# Fitting a minibinder to an Acinetobacter propeller domain

An arginine on a loop is the most distinctive residue of this site, a long, positively charged side chain beside strands rich in leucine. The target is a two-component regulator propeller domain-containing protein from Acinetobacter baumannii, possibly just one domain of it, and the binder is a helical protein of 92 residues. All structures and binding outcomes here come from computation, and none is a laboratory measurement.

Target sequence: GIQALALDADGRLWIGSAAGLDSLAPDRKTVEHHASNLDRRARPVHALLVDADQQLWIGRFGALERRALRGPDAGSVRRFGPGDGVGDY

Starting binder: MSKEELSKQLAKSMFDYVGREARKKMSEEEKKEMEEFMEKYYEKHKPEFLALIEAIESGDAEKIAKYLDKLLPMIDKALRKNFPDVFARAAQ

Predicted complex (target, then binder):
């Protein structure tokens, strides 16, 4: 089932679940699955947060990711592992 | 996460979305007051937030739009009524 939800500044709904990360566009018709190269056990998303700078923070098991939602880097993802001070899940 | 916990998380996200520009101009005390207001608002409108969770789980885009398009303007109106000075500062 759904584990996390967040709405970004464009009105896009981000959905975290055991299947990973999905989004529903502002038109409420377009669903996008945001695939990852992660191992099957690391794919589930259990936490989501959109910060004031329009970065989407994505909590996965063993990793924290940050996706840029705006600017020239929109769509890029940075991953933070246990060695970056992020807790291991 | 329980449906109740998820619905409250979503409500917080919807408040943050609606108030995103205003929060840039808010003191920490005002942010605390807005959070307390959000919690009361959530409790008052909990059935609607729970219905939105169920709509999202069903994948029914019309139901999702129904509850989002109802709740987002209601939240905007409530925030502007209860934090008028903050919204005036944010509005240029």
């Amino acid at each position: 089932g759904i584990q996390a939800l967040a709405l970004d500044a464009d009105g896009r709904l981000w959905i975290g679940s055991a299947a990973g990360l999905d989004s529903l566009a502002p038109d409420r018709k377009t669903v996008e699955h945001h695939a990852s190269n992660l191992d099957r056990r690391a794919r589930p998303v259990h936490a989501l947060l959109v910060d004031a700078d329009q970065q989407l923070w994505i909590g996965r098991f063993g990793a924290l990711e940050r996706r840029a939602l705006r600017g020239p880097d929109a769509g890029s993802v940075r991953r933070f592992g246990p060695g970056d001070g992020v807790g291991d899940y | 996460m329980s449906k109740e916990e998820l619905s409250k998380q979503l409500a917080k996200s919807m408040f943050d979305y609606v108030g995103r520009e205003a929060r840039k101009k808010m003191s920490e005390e005002e942010k605390k007051e807005m959070e307390e207001f959000m919690e009361k608002y959530y409790e008052k409108h909990k059935p609607e937030f729970l219905a939105l969770i169920e709509a999202i789980e069903s994948g029914d885009a019309e139901k999702i739009a129904k509850y989002l398009d109802k709740l987002l303007p209601m939240i905007d109106k409530a925030l502007r009524k209860n934090f008028p000075d903050v919204f005036a500062r944010a509005a240029q």

Every substitution is made in the binder and compared with the running best, which at first is the starting binder.

## The first helix and the strand it faces

Problem: Binder Leu10 packs against target Leu5, Ser13 hydrogen-bonds to the backbone of target Leu7, and Ala65 rests on target Arg28. Which is predicted to bind more strongly, the running best or a design with Leu10Ile, Ser13Thr and Ala65Phe?

Solution: The running best, by a wide margin. The variant has no reliable placement on the target. Isoleucine and threonine branch close to the backbone, which can strain a helix, and phenylalanine may crowd Arg28, but their effects cannot be separated.

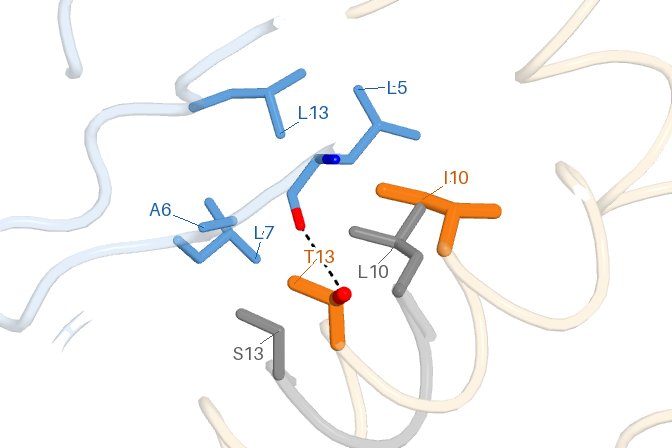
Ser13Thr and Leu10Ile near target Leu5, Ala6, Leu7 and Leu13, with old side chains gray, new ones orange and target residues blue. Only one of the repeated predictions is pictured each time, with dashes for its possible hydrogen bonds; a bond that most other predictions lack is treated as absent in the text.

Problem: Binder Ser13 hydrogen-bonds to the backbone of target Leu7. How would Ser13Val alone change the modelled interaction?

Solution: It would weaken it greatly, leaving no dependable bound structure. Valine has no hydroxyl to make that bond, and in this setting the remaining contacts seem unable to make up for it.

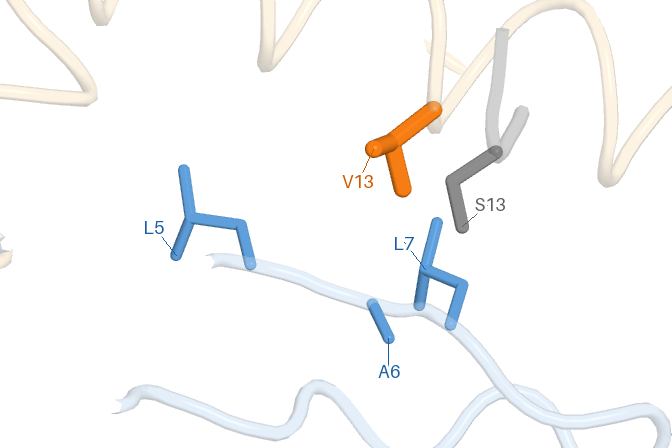
Ser13Val beside target Leu5, Ala6 and Leu7.

Problem: Binder Gln9 hydrogen-bonds to the backbone of target Leu5, while Met1 grazes target Gln3 and Met14 grazes target Leu7. With Met1Gln, Gln9Val and Met14Thr, would you expect a stronger or weaker binder?

Solution: Weaker, in the prediction, and its position on the target is uncertain. Valine cannot replace glutamine's side-chain hydrogen bond, which makes it a plausible cause, though the other substitutions may contribute.

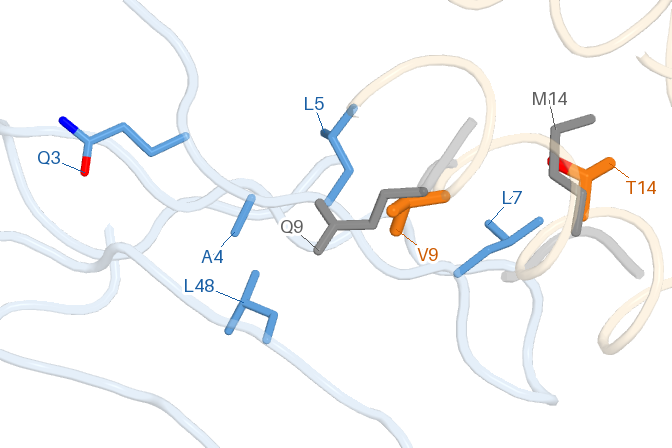
Gln9Val and Met14Thr near target Gln3, Ala4, Leu5 and Leu7.

Problem: Met1, at the binder's tip, only brushes target Gln3. Is a design with Met1Gln alone predicted to bind more tightly than the running best?

Solution: No, computed binding is essentially unchanged, and the substitution is not kept. Glutamine brushes Gln3 just as lightly. This suggests that the previous loss came from position 9, position 14 or both.

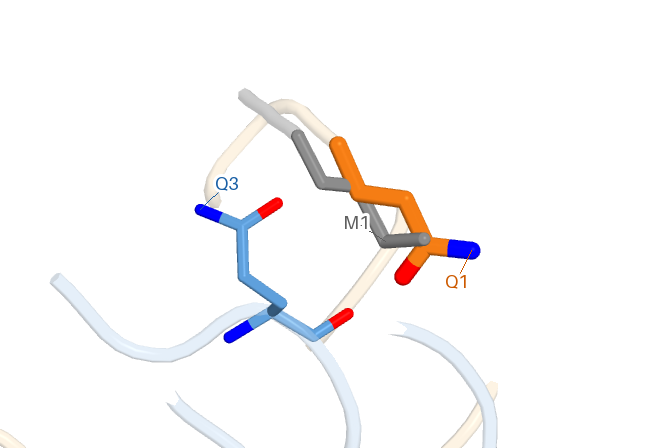
Met1Gln beside target Gln3.

## The second and third helices

Problem: Binder Ile56 packs against the target's Ile2, Leu5 and Leu13. Binder Ile53 just reaches target Leu5, and Ala61 just reaches target Arg28. Suppose Ile53Tyr, Ile56Met and Ala61Asp were present. Would the predicted binder be poorer?

Solution: Yes, much poorer, with no trustworthy docked arrangement. A bulky tyrosine and a flexible methionine may disturb the fit against the hydrophobic cluster. Aspartate could in principle pair with arginine, but it does not rescue this combination.

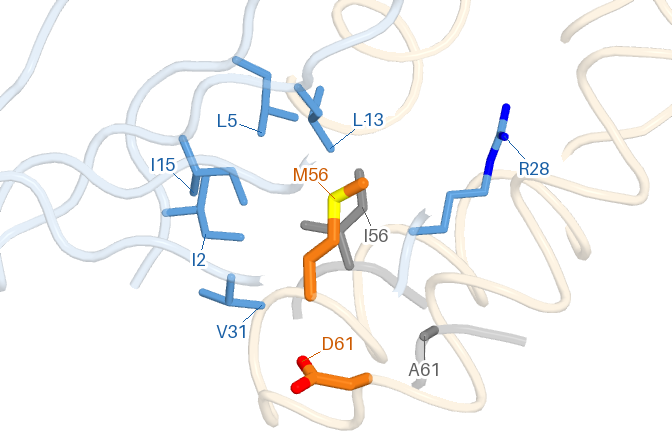
Ile56Met and Ala61Asp with target Ile2, Leu5, Leu13, Ile15, Arg28 and Val31.

Problem: Binder Glu57 lies against target Ile2, Ile64 against target Leu24, and Ala65 against target Arg28. A quick check on Glu57Lys, Ile64Val and Ala65Val: gain, loss or wash?

Solution: A large predicted loss, and no clear binding position emerges. The design reverses a charge, shortens the side chain facing Leu24 and adds bulk by Arg28. Any of these could be responsible.

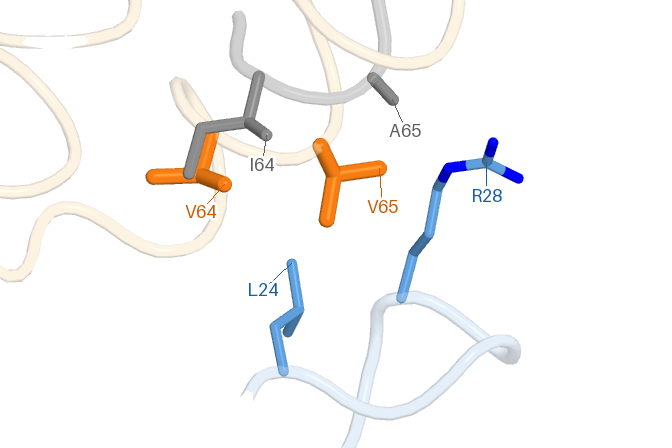
Ile64Val and Ala65Val near target Leu24 and Arg28.

Problem: Binder Gln9 hydrogen-bonds to target Leu5, Leu10 packs against that same residue, and Glu57 touches target Ile2. Rank a design with Gln9Asp, Leu10Val and Glu57Asp against the running best: which should bind more strongly?

Solution: The running best is predicted to be stronger, and the variant's placement is unresolved. All three side chains become shorter, so both the hydrogen bond and the packing at Leu5 may fall out of reach.

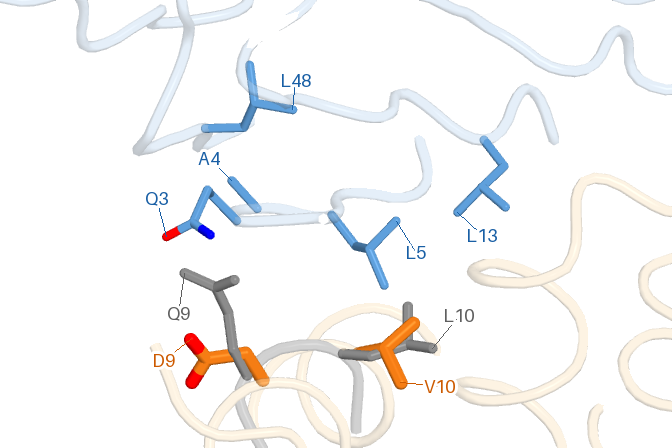
Leu10Val and Gln9Asp near target Gln3, Ala4, Leu5 and Leu13.

Problem: Binder Ala61, on the third helix, makes only glancing contact with target Arg28. How would Ala61Val change the modelled interaction?

Solution: It would strengthen it greatly, and this design becomes the running best. Val61 packs against target Lys29, and binder Asp69 gains a salt bridge to target Arg28. The extra methyl groups probably fill space against the lysine and settle the helix where the charges can pair. Because the substitution stands alone, the gain is its own.

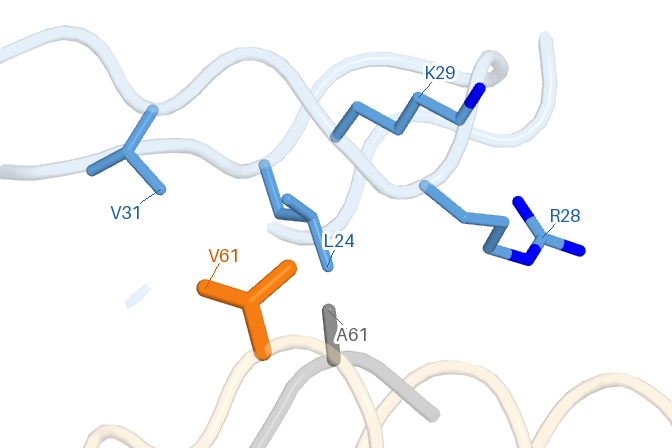
Ala61Val with target Leu24, Arg28, Lys29 and Val31.

## The hydrophobic face across the helices

Problem: With Val61 in place, binder Ser13 hydrogen-bonds to the backbone of target Leu7, Glu57 touches target Ile2, and Ile64 packs against target Leu24. If Ser13Val, Glu57Asp and Ile64Met were made, would you expect a stronger or weaker binder?

Solution: Stronger, by prediction, and all three are carried into the new running best. Val13 packs against target Ala6 and Leu7, while Asp57 and Met64 keep their predecessors' partners. Elsewhere, binder Tyr17 gains packing on target Asp8. Binder Leu6 loses target Ala4, Leu72 loses its packing on target Leu7, and Arg20 loses a hydrogen bond to the backbone of target Ala9.

Ser13Val was very damaging in the starting binder, so its effect depends on context. Perhaps a better anchored third helix lets packing stand in for the hydrogen bond, but none of the three can be credited individually.

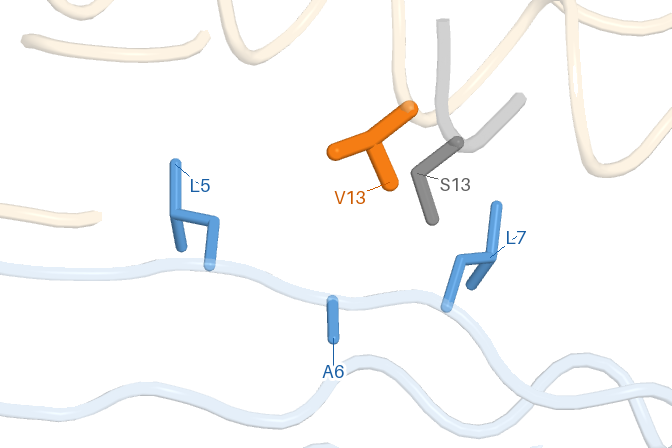
Ser13Val next to target Leu5, Ala6 and Leu7.

Problem: Binder Val13 packs against target Ala6 and Leu7, Ala65 rests on target Arg28, and Leu72 grazes target Leu7 and Arg28. Is a design with Val13Met, Ala65Trp and Leu72Met predicted to bind more tightly than the running best?

Solution: No, computed binding is far weaker, with no credible bound arrangement. Methionine at 13 and tryptophan at 65 put large side chains where small ones already reach the target, so crowding is a reasonable guess.

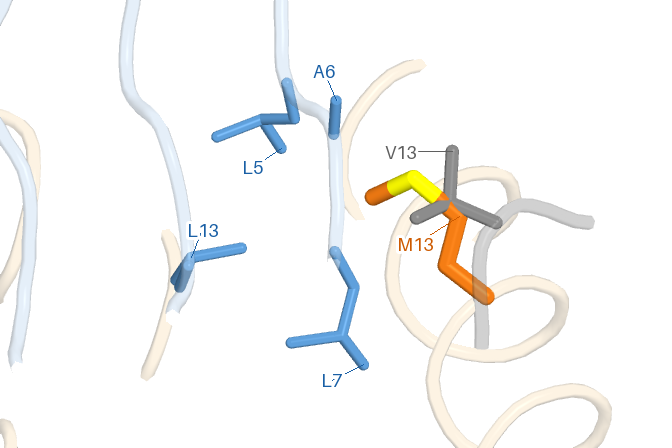
Val13Met near target Leu5, Ala6, Leu7 and Leu13.

Problem: Binder Leu10 packs against target Leu5. Suppose Leu10Met were present. Would the predicted binder be poorer?

Solution: No, about as good as before, and the running best keeps its leucine. Met10 touches target Leu13 as well as Leu5, with no clear benefit. Its greater flexibility may offset the added reach.

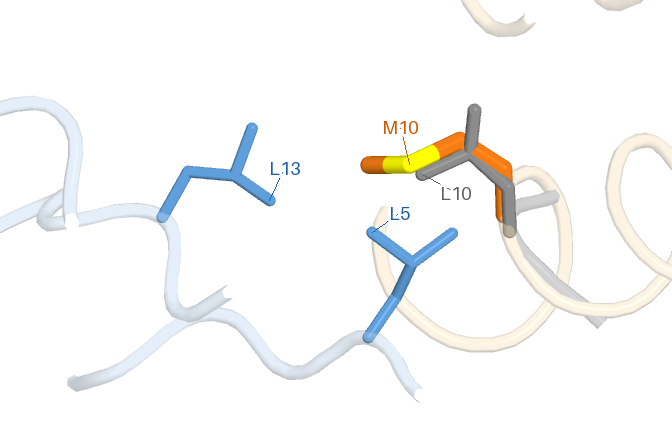
Leu10Met beside target Leu5 and Leu13.

Problem: Binder Tyr17 spreads over the target's Leu7, Asp8, Ala9 and Gly11. Binder Ile53 skims target Ile2 and Leu5, and Asp57 packs against target Ile2. Are Tyr17Leu, Ile53Phe and Asp57Ala together a gain, a loss or a wash?

Solution: A large predicted loss, with the binder's position left in doubt. Leucine probably cannot cover the turn as a flat aromatic ring does, although the second-helix substitutions may share the blame.

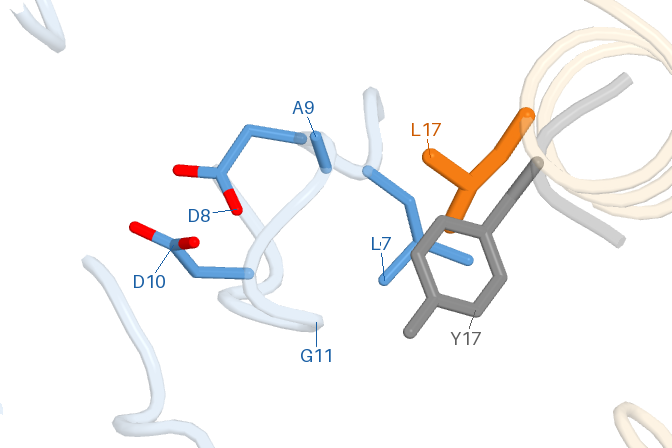
Tyr17Leu against target Leu7, Asp8, Ala9, Asp10 and Gly11.

Problem: Binder Tyr17 covers that same turn, Ile53 skims target Ile2 and Leu5, and Ile56 packs against the target's Ile2, Leu5, Leu13 and Ile15. Which is predicted to bind more strongly, a design with Tyr17Met, Ile53Met and Ile56Val or the running best?

Solution: The running best, by far. The variant yields no convincing complex. It removes the ring and trims the side chain in the hydrophobic cluster, so it may loosen both patches at once.

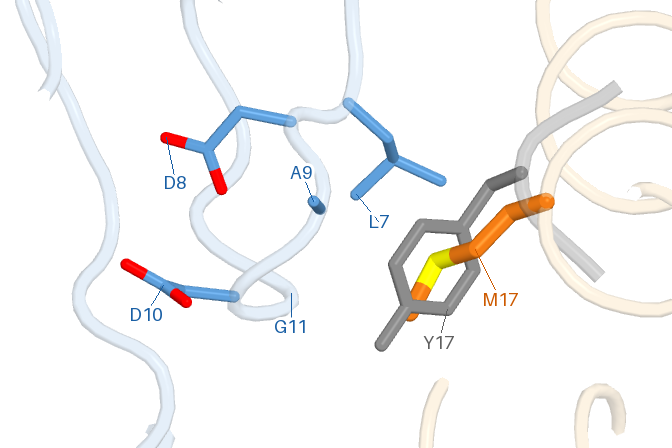
Tyr17Met against target Leu7, Asp8, Ala9, Asp10 and Gly11.

## Around the rim of the interface

Problem: Binder Arg23, on the first helix, has no lasting contact with the target. How would Arg23Lys change the modelled interaction?

Solution: It likely would not, and the running best stands. Lysine keeps the positive charge and makes no steady contact either, so there seems little to gain or lose.

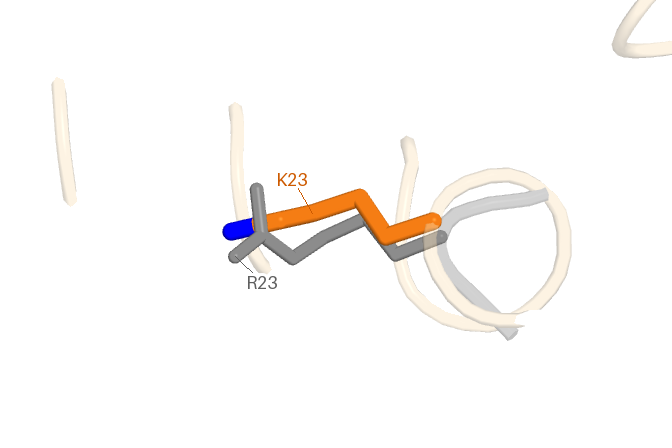
Arg23Lys, with no target residue close enough to be drawn.

Problem: Binder Asp69 forms a salt bridge with target Arg28. If Asp69Glu were made, would you expect a stronger or weaker binder?

Solution: Weaker, in the prediction. Glu69 still packs against Arg28, but the salt bridge is gone. The charge is the same, so the extra methylene probably carries the carboxylate out of position.

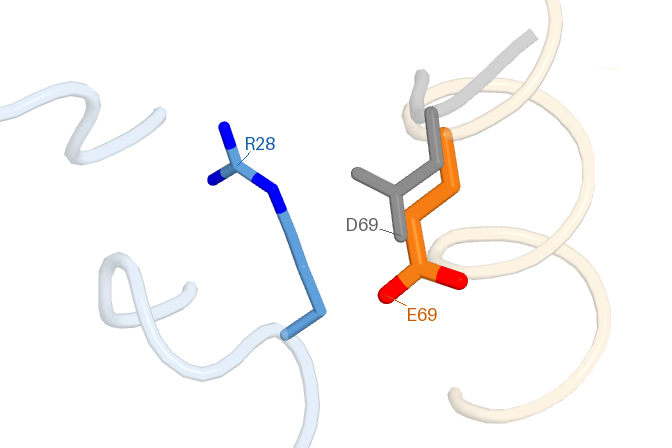
Asp69Glu beside target Arg28.

Problem: Binder Leu6 packs against target Ile2 and Leu5, Ile53 touches both lightly, and Met14 grazes target Leu7. Is a design with Leu6Val, Met14Ile and Ile53Leu predicted to bind more tightly than the running best?

Solution: No, computed binding is much weaker. Val6 hardly reaches Ile2 and Leu5, Ile14 still only grazes Leu7, and binder Arg20 loses its packing on target Ala9. Leu53 now packs against Ile2 and binder Val61 gains target Val31, but these evidently do not compensate. Shortening Leu6 is a likely contributor, though it is not tested alone.

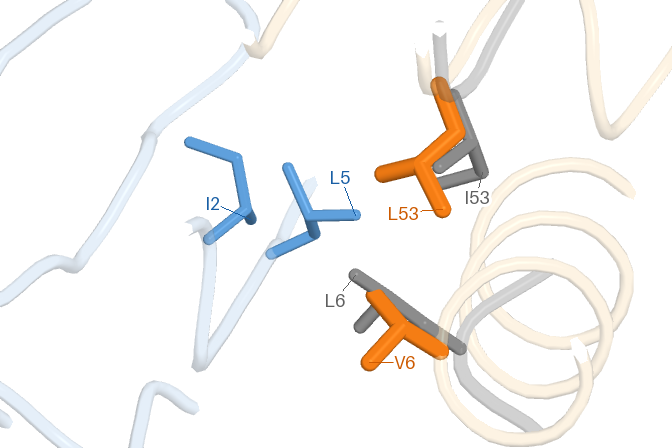
Leu6Val and Ile53Leu near target Ile2 and Leu5.

Problem: Binder Ala65 rests on target Arg28. Suppose Ala65Gly were present. Would the predicted binder be poorer?

Solution: No, about as good as before, and the substitution is not adopted. Gly65 scarcely touches Arg28, which suggests that alanine's methyl group adds little.

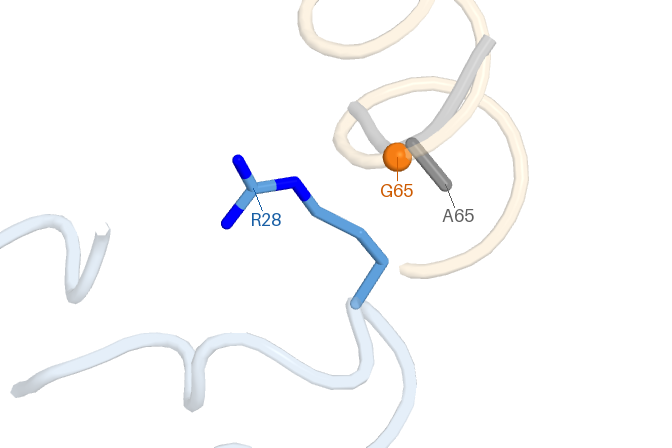
Ala65Gly beside target Arg28.

## The whole interface

The best design overall carries Ser13Val, Glu57Asp, Ala61Val and Ile64Met. It is predicted to bind far more strongly than the starting binder, and its interface is modelled with confidence.

Final binder: MSKEELSKQLAKVMFDYVGREARKKMSEEEKKEMEEFMEKYYEKHKPEFLALIEAIDSGDVEKMAKYLDKLLPMIDKALRKNFPDVFARAAQ

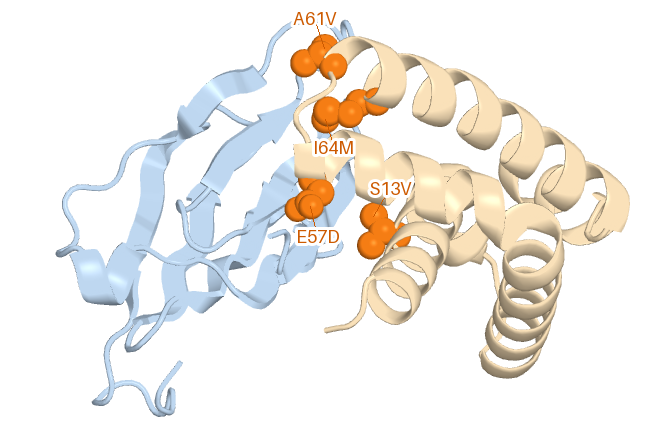
The final complex, with the target pale blue, the binder pale orange and side chains that differ from the start shown as orange spheres.

At the target's Arg28–Lys29 loop, the predictions favor valine at binder position 61 against the lysine, and aspartate rather than glutamate at 69 to pair with the arginine. Binder Leu68 also packs against Arg28. Position 65 accepts alanine or glycine, while larger residues there appear only in combinations that fare badly.

On the hydrophobic cluster around target Ile2 and Leu5, they favor keeping binder Leu6 and Ile56, with leucine or methionine at 10. Along the strand and turn, the favored design has a compact valine at 13 and tyrosine at 17, with binder Arg20 against target Ala9. Val13 is supported only in company with Val61, Asp57 on target Ile2 and Met64 on target Leu24.

The predictions argue against shortening the side chains on the hydrophobic cluster, replacing the ring at 17 and adding bulk at 13 or 65, though this evidence comes from combined substitutions. They also warn against giving up a hydrogen bond to the target's backbone without support from the rest of the interface.